# Fitting an antibody to a greasy patch among charges

How does an antibody cover exposed hydrophobic side chains while satisfying the polar groups around them? That was the problem posed by a putative PIN-family toxin from a Betaproteobacteria bacterium. Its largely helical site mixed phenylalanines and leucines with glycine-containing loops and charged residues.

Target sequence: MRVVVDTNVMVSSFFGGPPRAVIDCWRRGEFTLCVSRPLVDEYVEVLQRLGVRKDLVRELLELWAAGYHVVFADATRPLRVVPADSDDNMLFECAVALKAKTIVTGDRAVRRVQRYMDIDVVTPTEFLKIHAK

Starting antibody Fv: VH: EVQLLESGGGLVQPGGSLRLSCAASGFTFSDYYMSWVRQAPGKGLEWVSAIDYSGDFIYYADSVKGRFTISRDNSKNTLYLQMNSLRAEDTAVYYCAKFDLPTGQFAFWGQGTLVTVSS VL: DIVMTQSPDSLAVSLGERATINCKSSQSIILELGGEIALAWYQQKPGQPPKLLIYWADDRESGVPDRFSGSGSGTDFTLTISSLQAEDVAVYYCQQHYDAARTFGQGTKVEIK

Predicted complex (target, then binder):
Amino acid sequence: MRVVVDTNVMVSSFFGGPPRAVIDCWRRGEFTLCVSRPLVDEYVEVLQRLGVRKDLVRELLELWAAGYHVVFADATRPLRVVPADSDDNMLFECAVALKAKTIVTGDRAVRRVQRYMDIDVVTPTEFLKIHAK
Amino acid sequence: EVQLLESGGGLVQPGGSLRLSCAASGFTFSDYYMSWVRQAPGKGLEWVSAIDYSGDFIYYADSVKGRFTISRDNSKNTLYLQMNSLRAEDTAVYYCAKFDLPTGQFAFWGQGTLVTVSS
Amino acid sequence: DIVMTQSPDSLAVSLGERATINCKSSQSIILELGGEIALAWYQQKPGQPPKLLIYWADDRESGVPDRFSGSGSGTDFTLTISSLQAEDVAVYYCQQHYDAARTFGQGTKVEIK
């Protein structure tokens, strides 16, 4: 299953709770993480700006570079799913390019979309409910 | 530099309500998780609740779920705890704490505000 | 919730001697990402808020003297004060930061013998 994970979920995984559990599912290979160049750039920028431990950031970068349960969109096309925020549209652009089934986010504006084409927009808790068996 | 100042504590009867505030300064408040931690007189520390930087992810200790509500106003750099249906066992000093991503822990604490639940 | 259990409840140690505090978790607190141990230690002096000493089981917070060290594996963890000073008289708490519900041990009071 192909999944796009919003930056706020990635960052919040360092606190714990449902965001952590989603990232743990990825680490164990339970889904394939979909990324694009803008999304990876945002992940790295935010993790570094907030001072997350350098060895943890390096491990993430190494896993992504090695393709560890990751697929990378070579190119994406602009979309206007969330008219007020172009950064939020990158999640949908990545998901469309890689035919992801799910976007995981806590952002209310992104979640208000709920579904775009065949892509479901869910919270970490909703994602875990669907995939916790 | 980082300053956290709790207020709103006091004496309240069982079943009553109280709202705590924590005024934050010296850091970009909207970037950080915030938490409430309490300590009953002469007892140990108990984590109460946490809220992420935007209010999207909220967590409660089982002992307070359904009775307490954490919230934040990033435009006022203020963290809140609404406490309802108060019980004697809620009597404690309530600390506001800032989550520090590099340490994964609460590196900065306020001085606390005392809540006493007694008839 | 993950239960954190400290021992002993109190400890009396002579100035300059080693103080050792133990902490056990009710389950593993090792993060899958990075393999790090999500354990912290706090110091609390009377009338003061807690102060973070150790995080990630063995990393000292900035400004914490090097006589404080943390160690452990699995579910068993230790805080060591290699040469107890007068200013180290306090209550010490372990805390897991694995789960969102960040539970604390019951505390260990350290006194001068």

All structures and outcomes here were computed, and none was tested by experiment. Residues are numbered sequentially along each chain, not by an antibody scheme. Each candidate was built on the best design so far, called the template.

## Candidate 1

Light-chain Trp56→Tyr/His97→Met was predicted to bind more weakly than the template. In CDR-L2, the smaller tyrosine still lay against target Arg53. Histidine had only grazed target Phe15 and Arg20, and methionine found no lasting partner. Elsewhere, the salt bridge from light-chain Glu32 to target Arg28 disappeared. Neither change could be blamed alone.

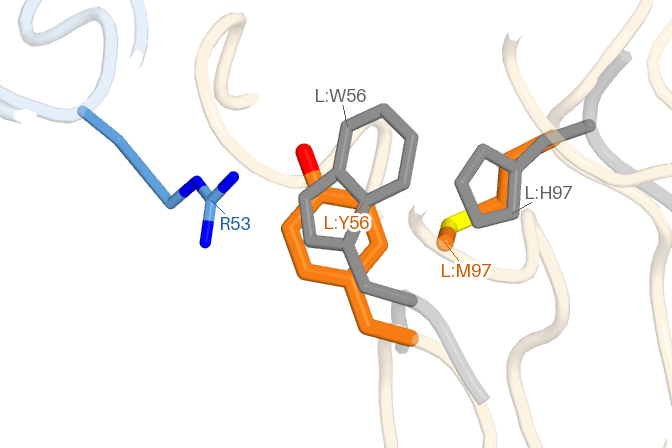
Light-chain Trp56→Tyr/His97→Met near target Arg53, with old side chains gray, new ones orange and target residues blue. Dashes in these pictures mark polar contacts in a single prediction; the text follows the consensus of the predictions, so the two can differ.

## Candidate 2

Heavy-chain Tyr33→Phe appeared to impair predicted binding. This CDR-H1 ring still rested on target Phe15, but without its hydroxyl it merely touched Ser12, where tyrosine had made a hydrogen bond. That lost bond was the likeliest cost, although the Glu32 salt bridge on the light chain also vanished.

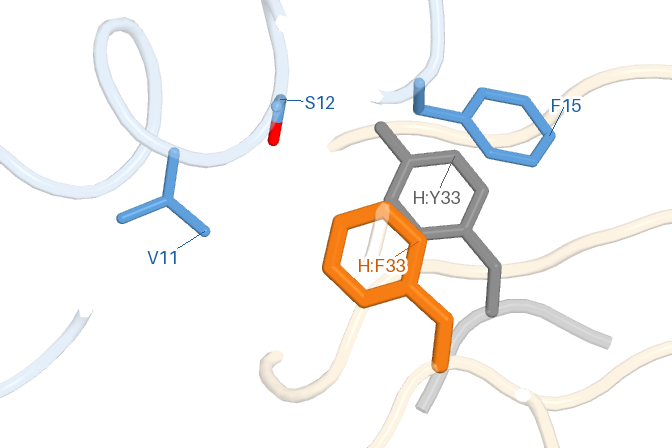
Heavy-chain Tyr33→Phe beside target Val11, Ser12 and Phe15.

## Candidate 3

Heavy-chain Ser54→Ile with light-chain Arg102→Lys pushed predicted binding upward. The CDR-H2 serine had lacked a steady partner, whereas isoleucine leaned on target Arg108 and formed a backbone hydrogen bond with it. In CDR-L3, lysine preserved arginine's packing on target Phe15 and its hydrogen bond to that residue's backbone. The added contact may have helped, but the changes were never separated. Both entered the template.

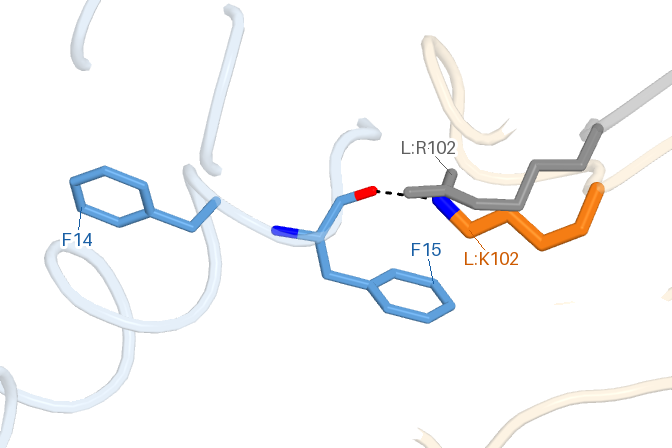
Light-chain Arg102→Lys beside target Phe14 and Phe15.

## Candidate 4

Heavy-chain Asp31→Tyr with light-chain Glu32→Arg was a large predicted regression. The CDR-H1 tyrosine touched target Arg49 but gave up aspartate's salt bridge to it and the contact with Leu50. The CDR-L1 arginine removed a like-charge pairing with target Asp24, yet only brushed Arg27. Both acids may have suited this arginine-rich surface better.

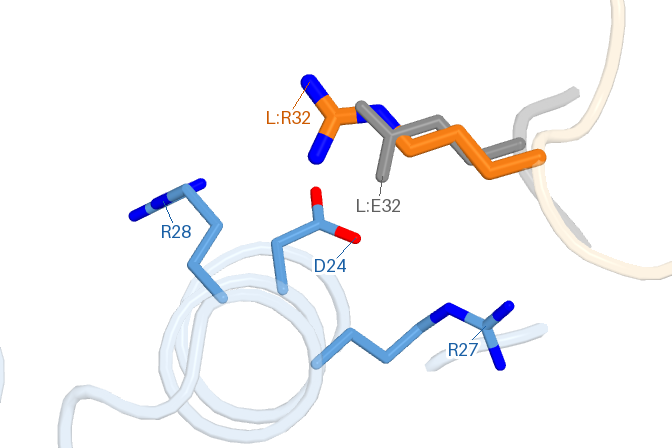
Light-chain Glu32→Arg near target Asp24, Arg27 and Arg28.

## Candidate 5

With heavy-chain Tyr59→Arg and light-chain Ala100→Asn, predicted affinity fell sharply. Both original residues, in CDR-H2 and CDR-L3, had pressed against target Phe15, and the candidate could not be placed reliably. Polar replacements plausibly made poor neighbors for that ring.

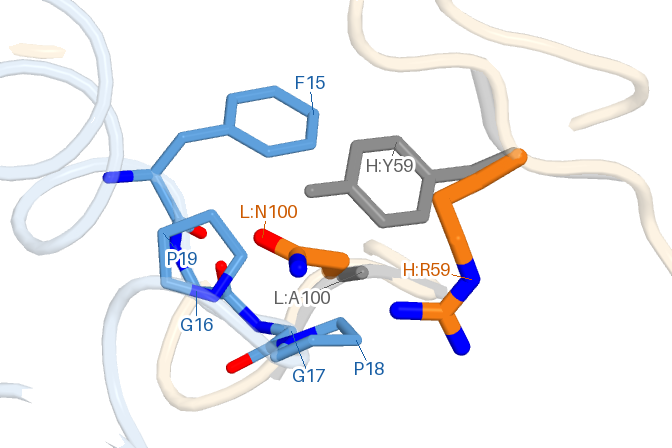
Heavy-chain Tyr59→Arg and light-chain Ala100→Asn, overlaid on the earlier pose near target Phe15 through Pro19.

## Candidate 6

As for heavy-chain Ala50→Pro, predicted binding suffered badly. Alanine, at the start of CDR-H2, had touched target Phe15, and proline yielded no dependable complex. Its rigid ring and missing backbone NH may have distorted the strand supporting that contact.

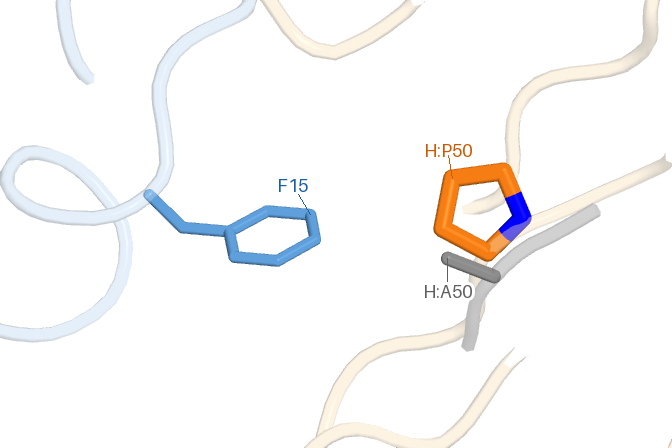
Heavy-chain Ala50→Pro beside target Phe15.

## Candidate 7

Set against the template, heavy-chain Asp52→Tyr was predicted to bind far more weakly. The CDR-H2 aspartate had hydrogen-bonded to target Asn8. With tyrosine the binding geometry became uncertain, perhaps because a bulky ring could not replace a compact hydrogen-bond acceptor.

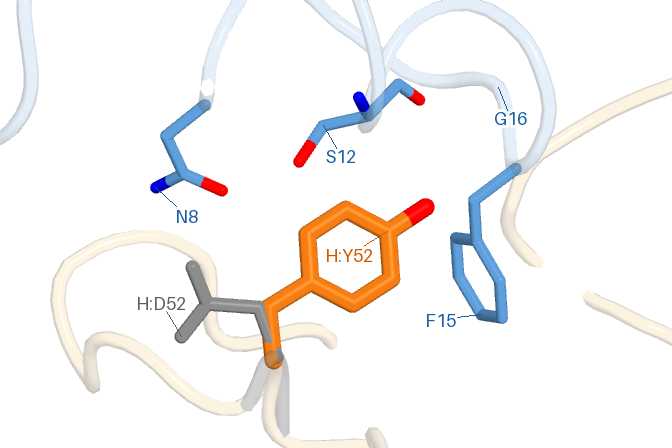
Heavy-chain Asp52→Tyr, overlaid on the earlier pose near target Asn8, Ser12, Phe15 and Gly16.

## Candidate 8

Heavy-chain Tyr53→His with light-chain Ala100→Phe appeared to impair predicted binding severely. The CDR-H2 tyrosine had packed against target Asn8 and hydrogen-bonded to it, while the shorter histidine scarcely reached it. Phenylalanine kept alanine's contact with target Phe15. Lost reach or added crowding could each have been responsible.

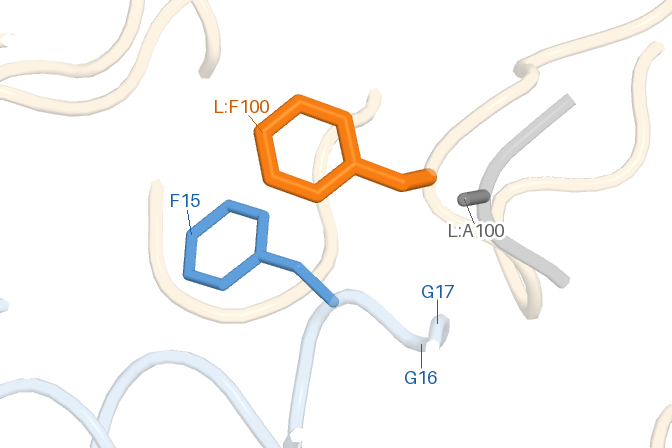
Light-chain Ala100→Phe beside target Phe15, Gly16 and Gly17.

## Candidate 9

Light-chain Glu36→Asp moved predicted binding upward. The shorter CDR-L1 acid kept its salt bridge to target Arg53. Across the interface, heavy-chain Tyr33 gained a hydrogen bond to the target's Ser12 backbone, while heavy-chain Tyr53 traded its bond to Asn8 for contact with Val46. A small reseating may have helped, though the salt bridge alone did not explain the gain. Asp36 joined the template.

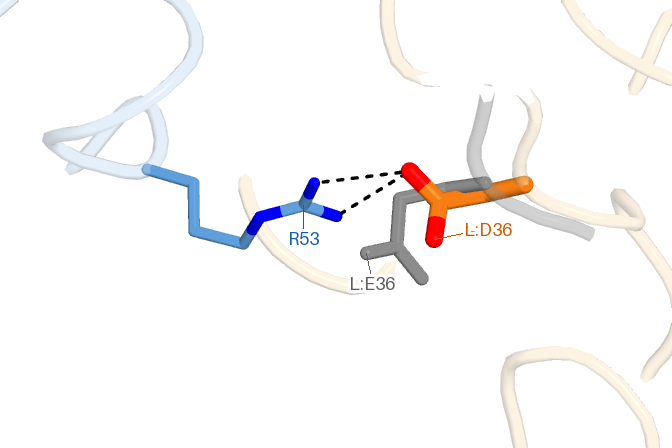
Light-chain Glu36→Asp beside target Arg53.

## Candidate 10

Heavy-chain Tyr33→Glu marked a steep predicted step back. Tyrosine had bonded to both the side chain and backbone of target Ser12 while covering Phe15, and glutamate gave no trustworthy placement. Together with the earlier phenylalanine, this suggested that the position needed both ring and hydroxyl.

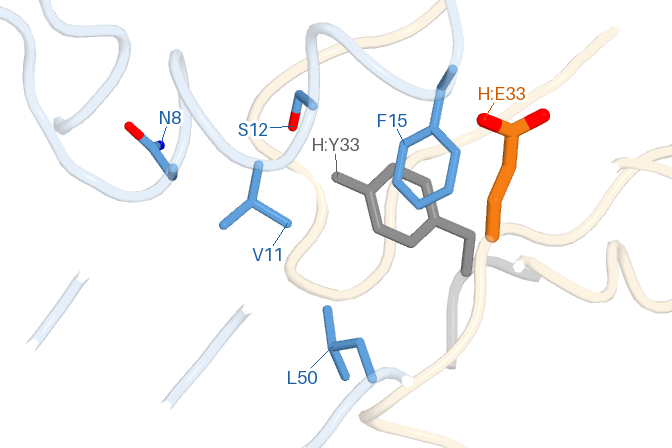
Heavy-chain Tyr33→Glu among target Asn8, Val11, Ser12, Phe15 and Leu50.

## Candidate 11

As a result of heavy-chain Asp56→Ser, predicted affinity dropped greatly. The CDR-H2 aspartate had hydrogen-bonded to target Asn8 despite sitting near acidic Asp6. Serine removed that like charge, but the model no longer settled on a complex. The carboxylate's bond seemingly outweighed any repulsion.

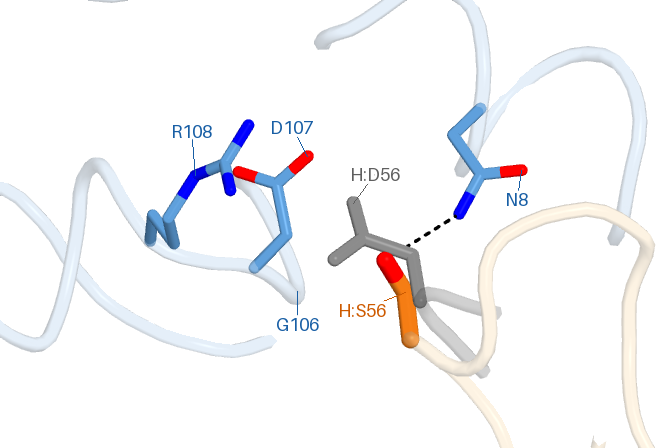
Heavy-chain Asp56→Ser near target Asn8, Gly106, Asp107 and Arg108.

## Candidate 12

With heavy-chain Tyr59→Ala and light-chain Leu31→Tyr, predicted binding suffered heavily. Alanine lost tyrosine's hold on target Phe15. In CDR-L1, where leucine had just skimmed target Arg20, the new tyrosine packed against it and bonded to the Phe14 backbone. Uncovering Phe15 may have cost more than those contacts repaid, though neither change was tried alone.

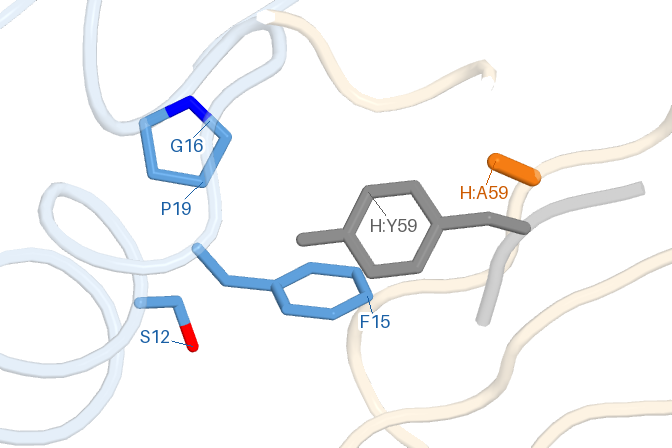
Heavy-chain Tyr59→Ala near target Ser12, Phe15, Gly16 and Pro19.

## Candidate 13

Heavy-chain Pro102→Gln with light-chain Leu33→Ile was predicted to bind more tightly than the template. In CDR-H3, proline's packing on target Gly51 became a backbone-to-backbone hydrogen bond, possibly helped by the NH that proline lacks. The CDR-L1 isoleucine stayed on target Phe14 and Arg27 but let go of Leu56 and Glu59. Light-chain Glu32 also regained its salt bridge to target Arg28. Credit could not be divided, and both changes were carried forward.

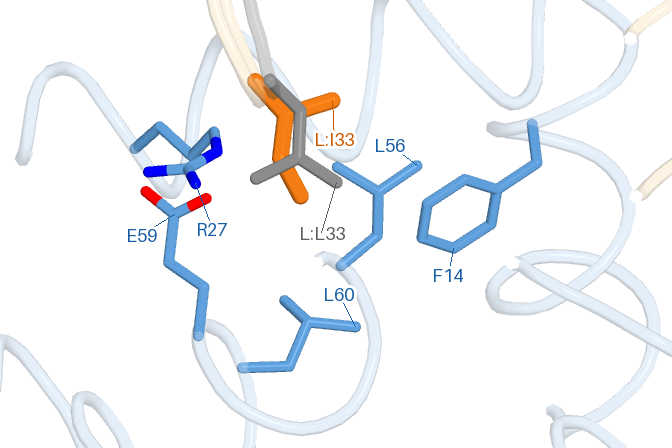
Light-chain Leu33→Ile among target Phe14, Arg27, Leu56, Glu59 and Leu60.

## Candidate 14

Heavy-chain Leu101→Ser with light-chain Gly34→Ser appeared to damage predicted binding greatly. The CDR-H3 leucine had nestled among target Phe14, Phe15, Leu50 and Val52, whereas the CDR-L1 glycine had hardly met target Leu56 and Glu59. No convincing complex emerged. A small polar residue in that greasy cluster was the obvious suspect, but losing glycine's flexibility could also have mattered.

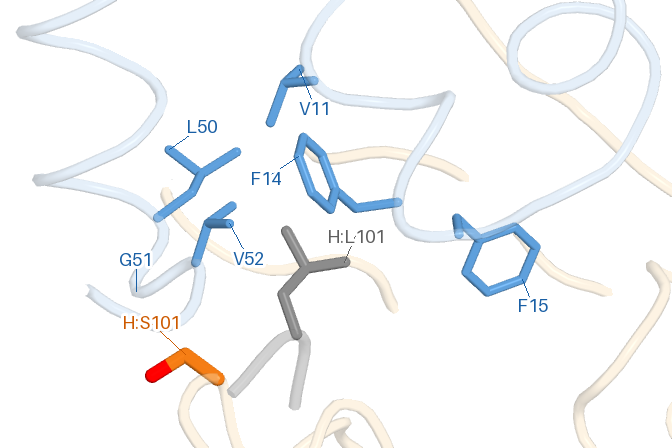
Heavy-chain Leu101→Ser, overlaid on the earlier pose among target Phe14, Phe15, Leu50 and Val52.

## Candidate 15

Heavy-chain Asp56→Glu left predicted binding about where it was. Glutamate retained the hydrogen bond to target Asn8 and the contact with Gly106, while its nearby like charge switched from Asp107 to Asp6. Given the serine result, the carboxylate seemed more important than its exact reach. The template kept aspartate.

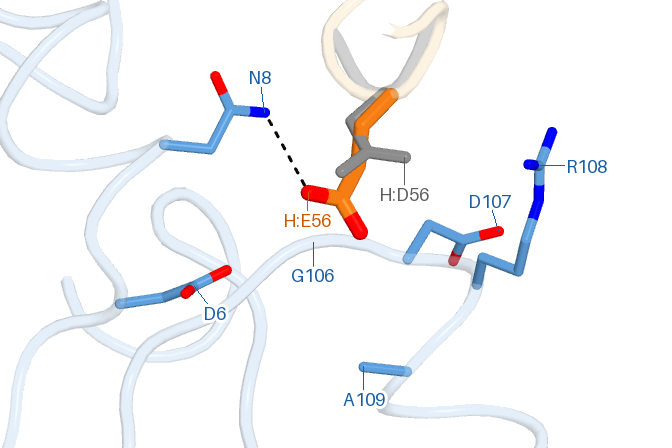
Heavy-chain Asp56→Glu near target Asp6, Asn8, Gly106 and Asp107.

## Candidate 16

Heavy-chain Asp52→Met/Tyr59→Phe was a major predicted setback. Methionine removed the acid that had bonded to target Asn8, and phenylalanine stripped the hydroxyl from a ring lying on Phe15. The resulting arrangement was unreliable. This echoed the earlier loss of heavy-chain Asp52, but did not clear the phenylalanine.

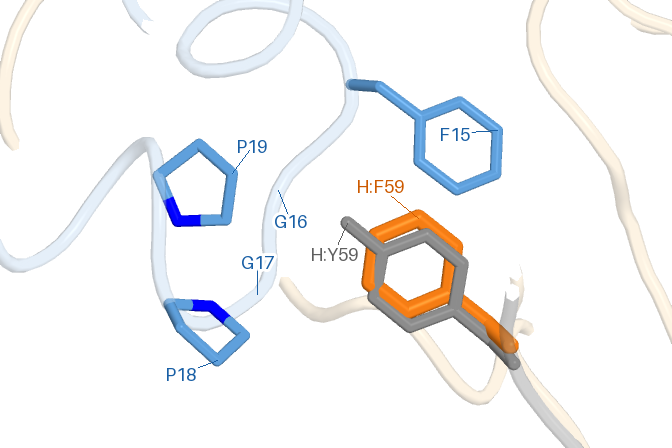
Heavy-chain Tyr59→Phe, overlaid on the earlier pose near target Phe15 through Pro19.

## Candidate 17

Following heavy-chain Phe57→Arg with light-chain Ile33→Leu, predicted affinity decreased steeply. The CDR-H2 phenylalanine had spanned target Asn8, Val9, Ser12, Pro19, Gly106 and Pro124, and the isoleucine had touched Phe14 and Arg27. The candidate found no secure position. Since earlier templates had accommodated leucine, putting a charge on phenylalanine's largely nonpolar seat was the likelier cause.

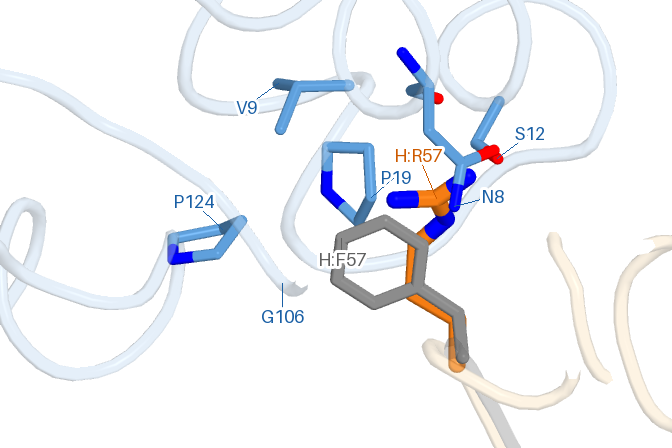
Heavy-chain Phe57→Arg, overlaid on the earlier pose among target Asn8, Val9, Pro19 and Pro124.

## The resulting design

Candidate 13 was the best overall, with a confidently modelled interface and far better predicted binding than the start. It carried heavy-chain Ser54→Ile/Pro102→Gln and light-chain Leu33→Ile/Glu36→Asp/Arg102→Lys.

Final sequence: VH: EVQLLESGGGLVQPGGSLRLSCAASGFTFSDYYMSWVRQAPGKGLEWVSAIDYIGDFIYYADSVKGRFTISRDNSKNTLYLQMNSLRAEDTAVYYCAKFDLQTGQFAFWGQGTLVTVSS VL: DIVMTQSPDSLAVSLGERATINCKSSQSIILEIGGDIALAWYQQKPGQPPKLLIYWADDRESGVPDRFSGSGSGTDFTLTISSLQAEDVAVYYCQQHYDAAKTFGQGTKVEIK

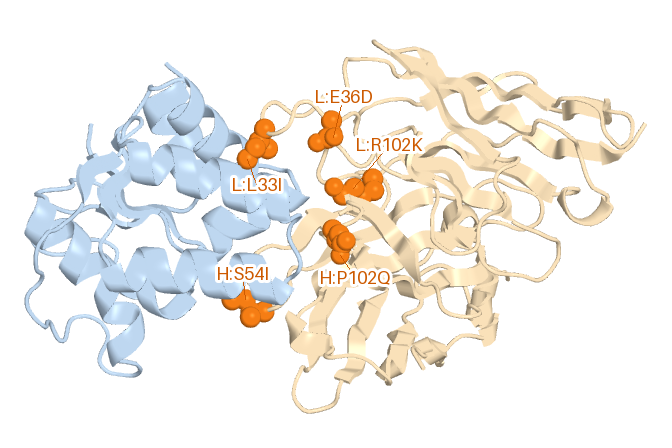
The final complex, with the target pale blue, the binder pale orange and side chains that differ from the start as orange spheres.

## What this target wants

The predictions favored a snug cover for target Phe15, supplied by heavy-chain Tyr33, Ala50, Tyr59, Phe99 and Leu101 and light-chain Ala100 and Lys102. Heavy-chain position 33 did best with both ring and hydroxyl, the latter reaching target Ser12. Paired changes also pointed, less firmly, to hydrophobic bulk at heavy-chain 57 and 101.

Around that core, the models preferred acids: aspartate at heavy-chain 52 and either acid at heavy-chain 56 for target Asn8, and aspartate at light-chain 36 for Arg53. Heavy-chain Asp31 and light-chain Glu32 supplied salt bridges to target Arg49 and Arg28, and heavy-chain Gln102 added a backbone bond to Gly51.

The predictions argued against charged or small polar replacements in the hydrophobic core, proline at heavy-chain 50, and removing an acid simply because another lay nearby.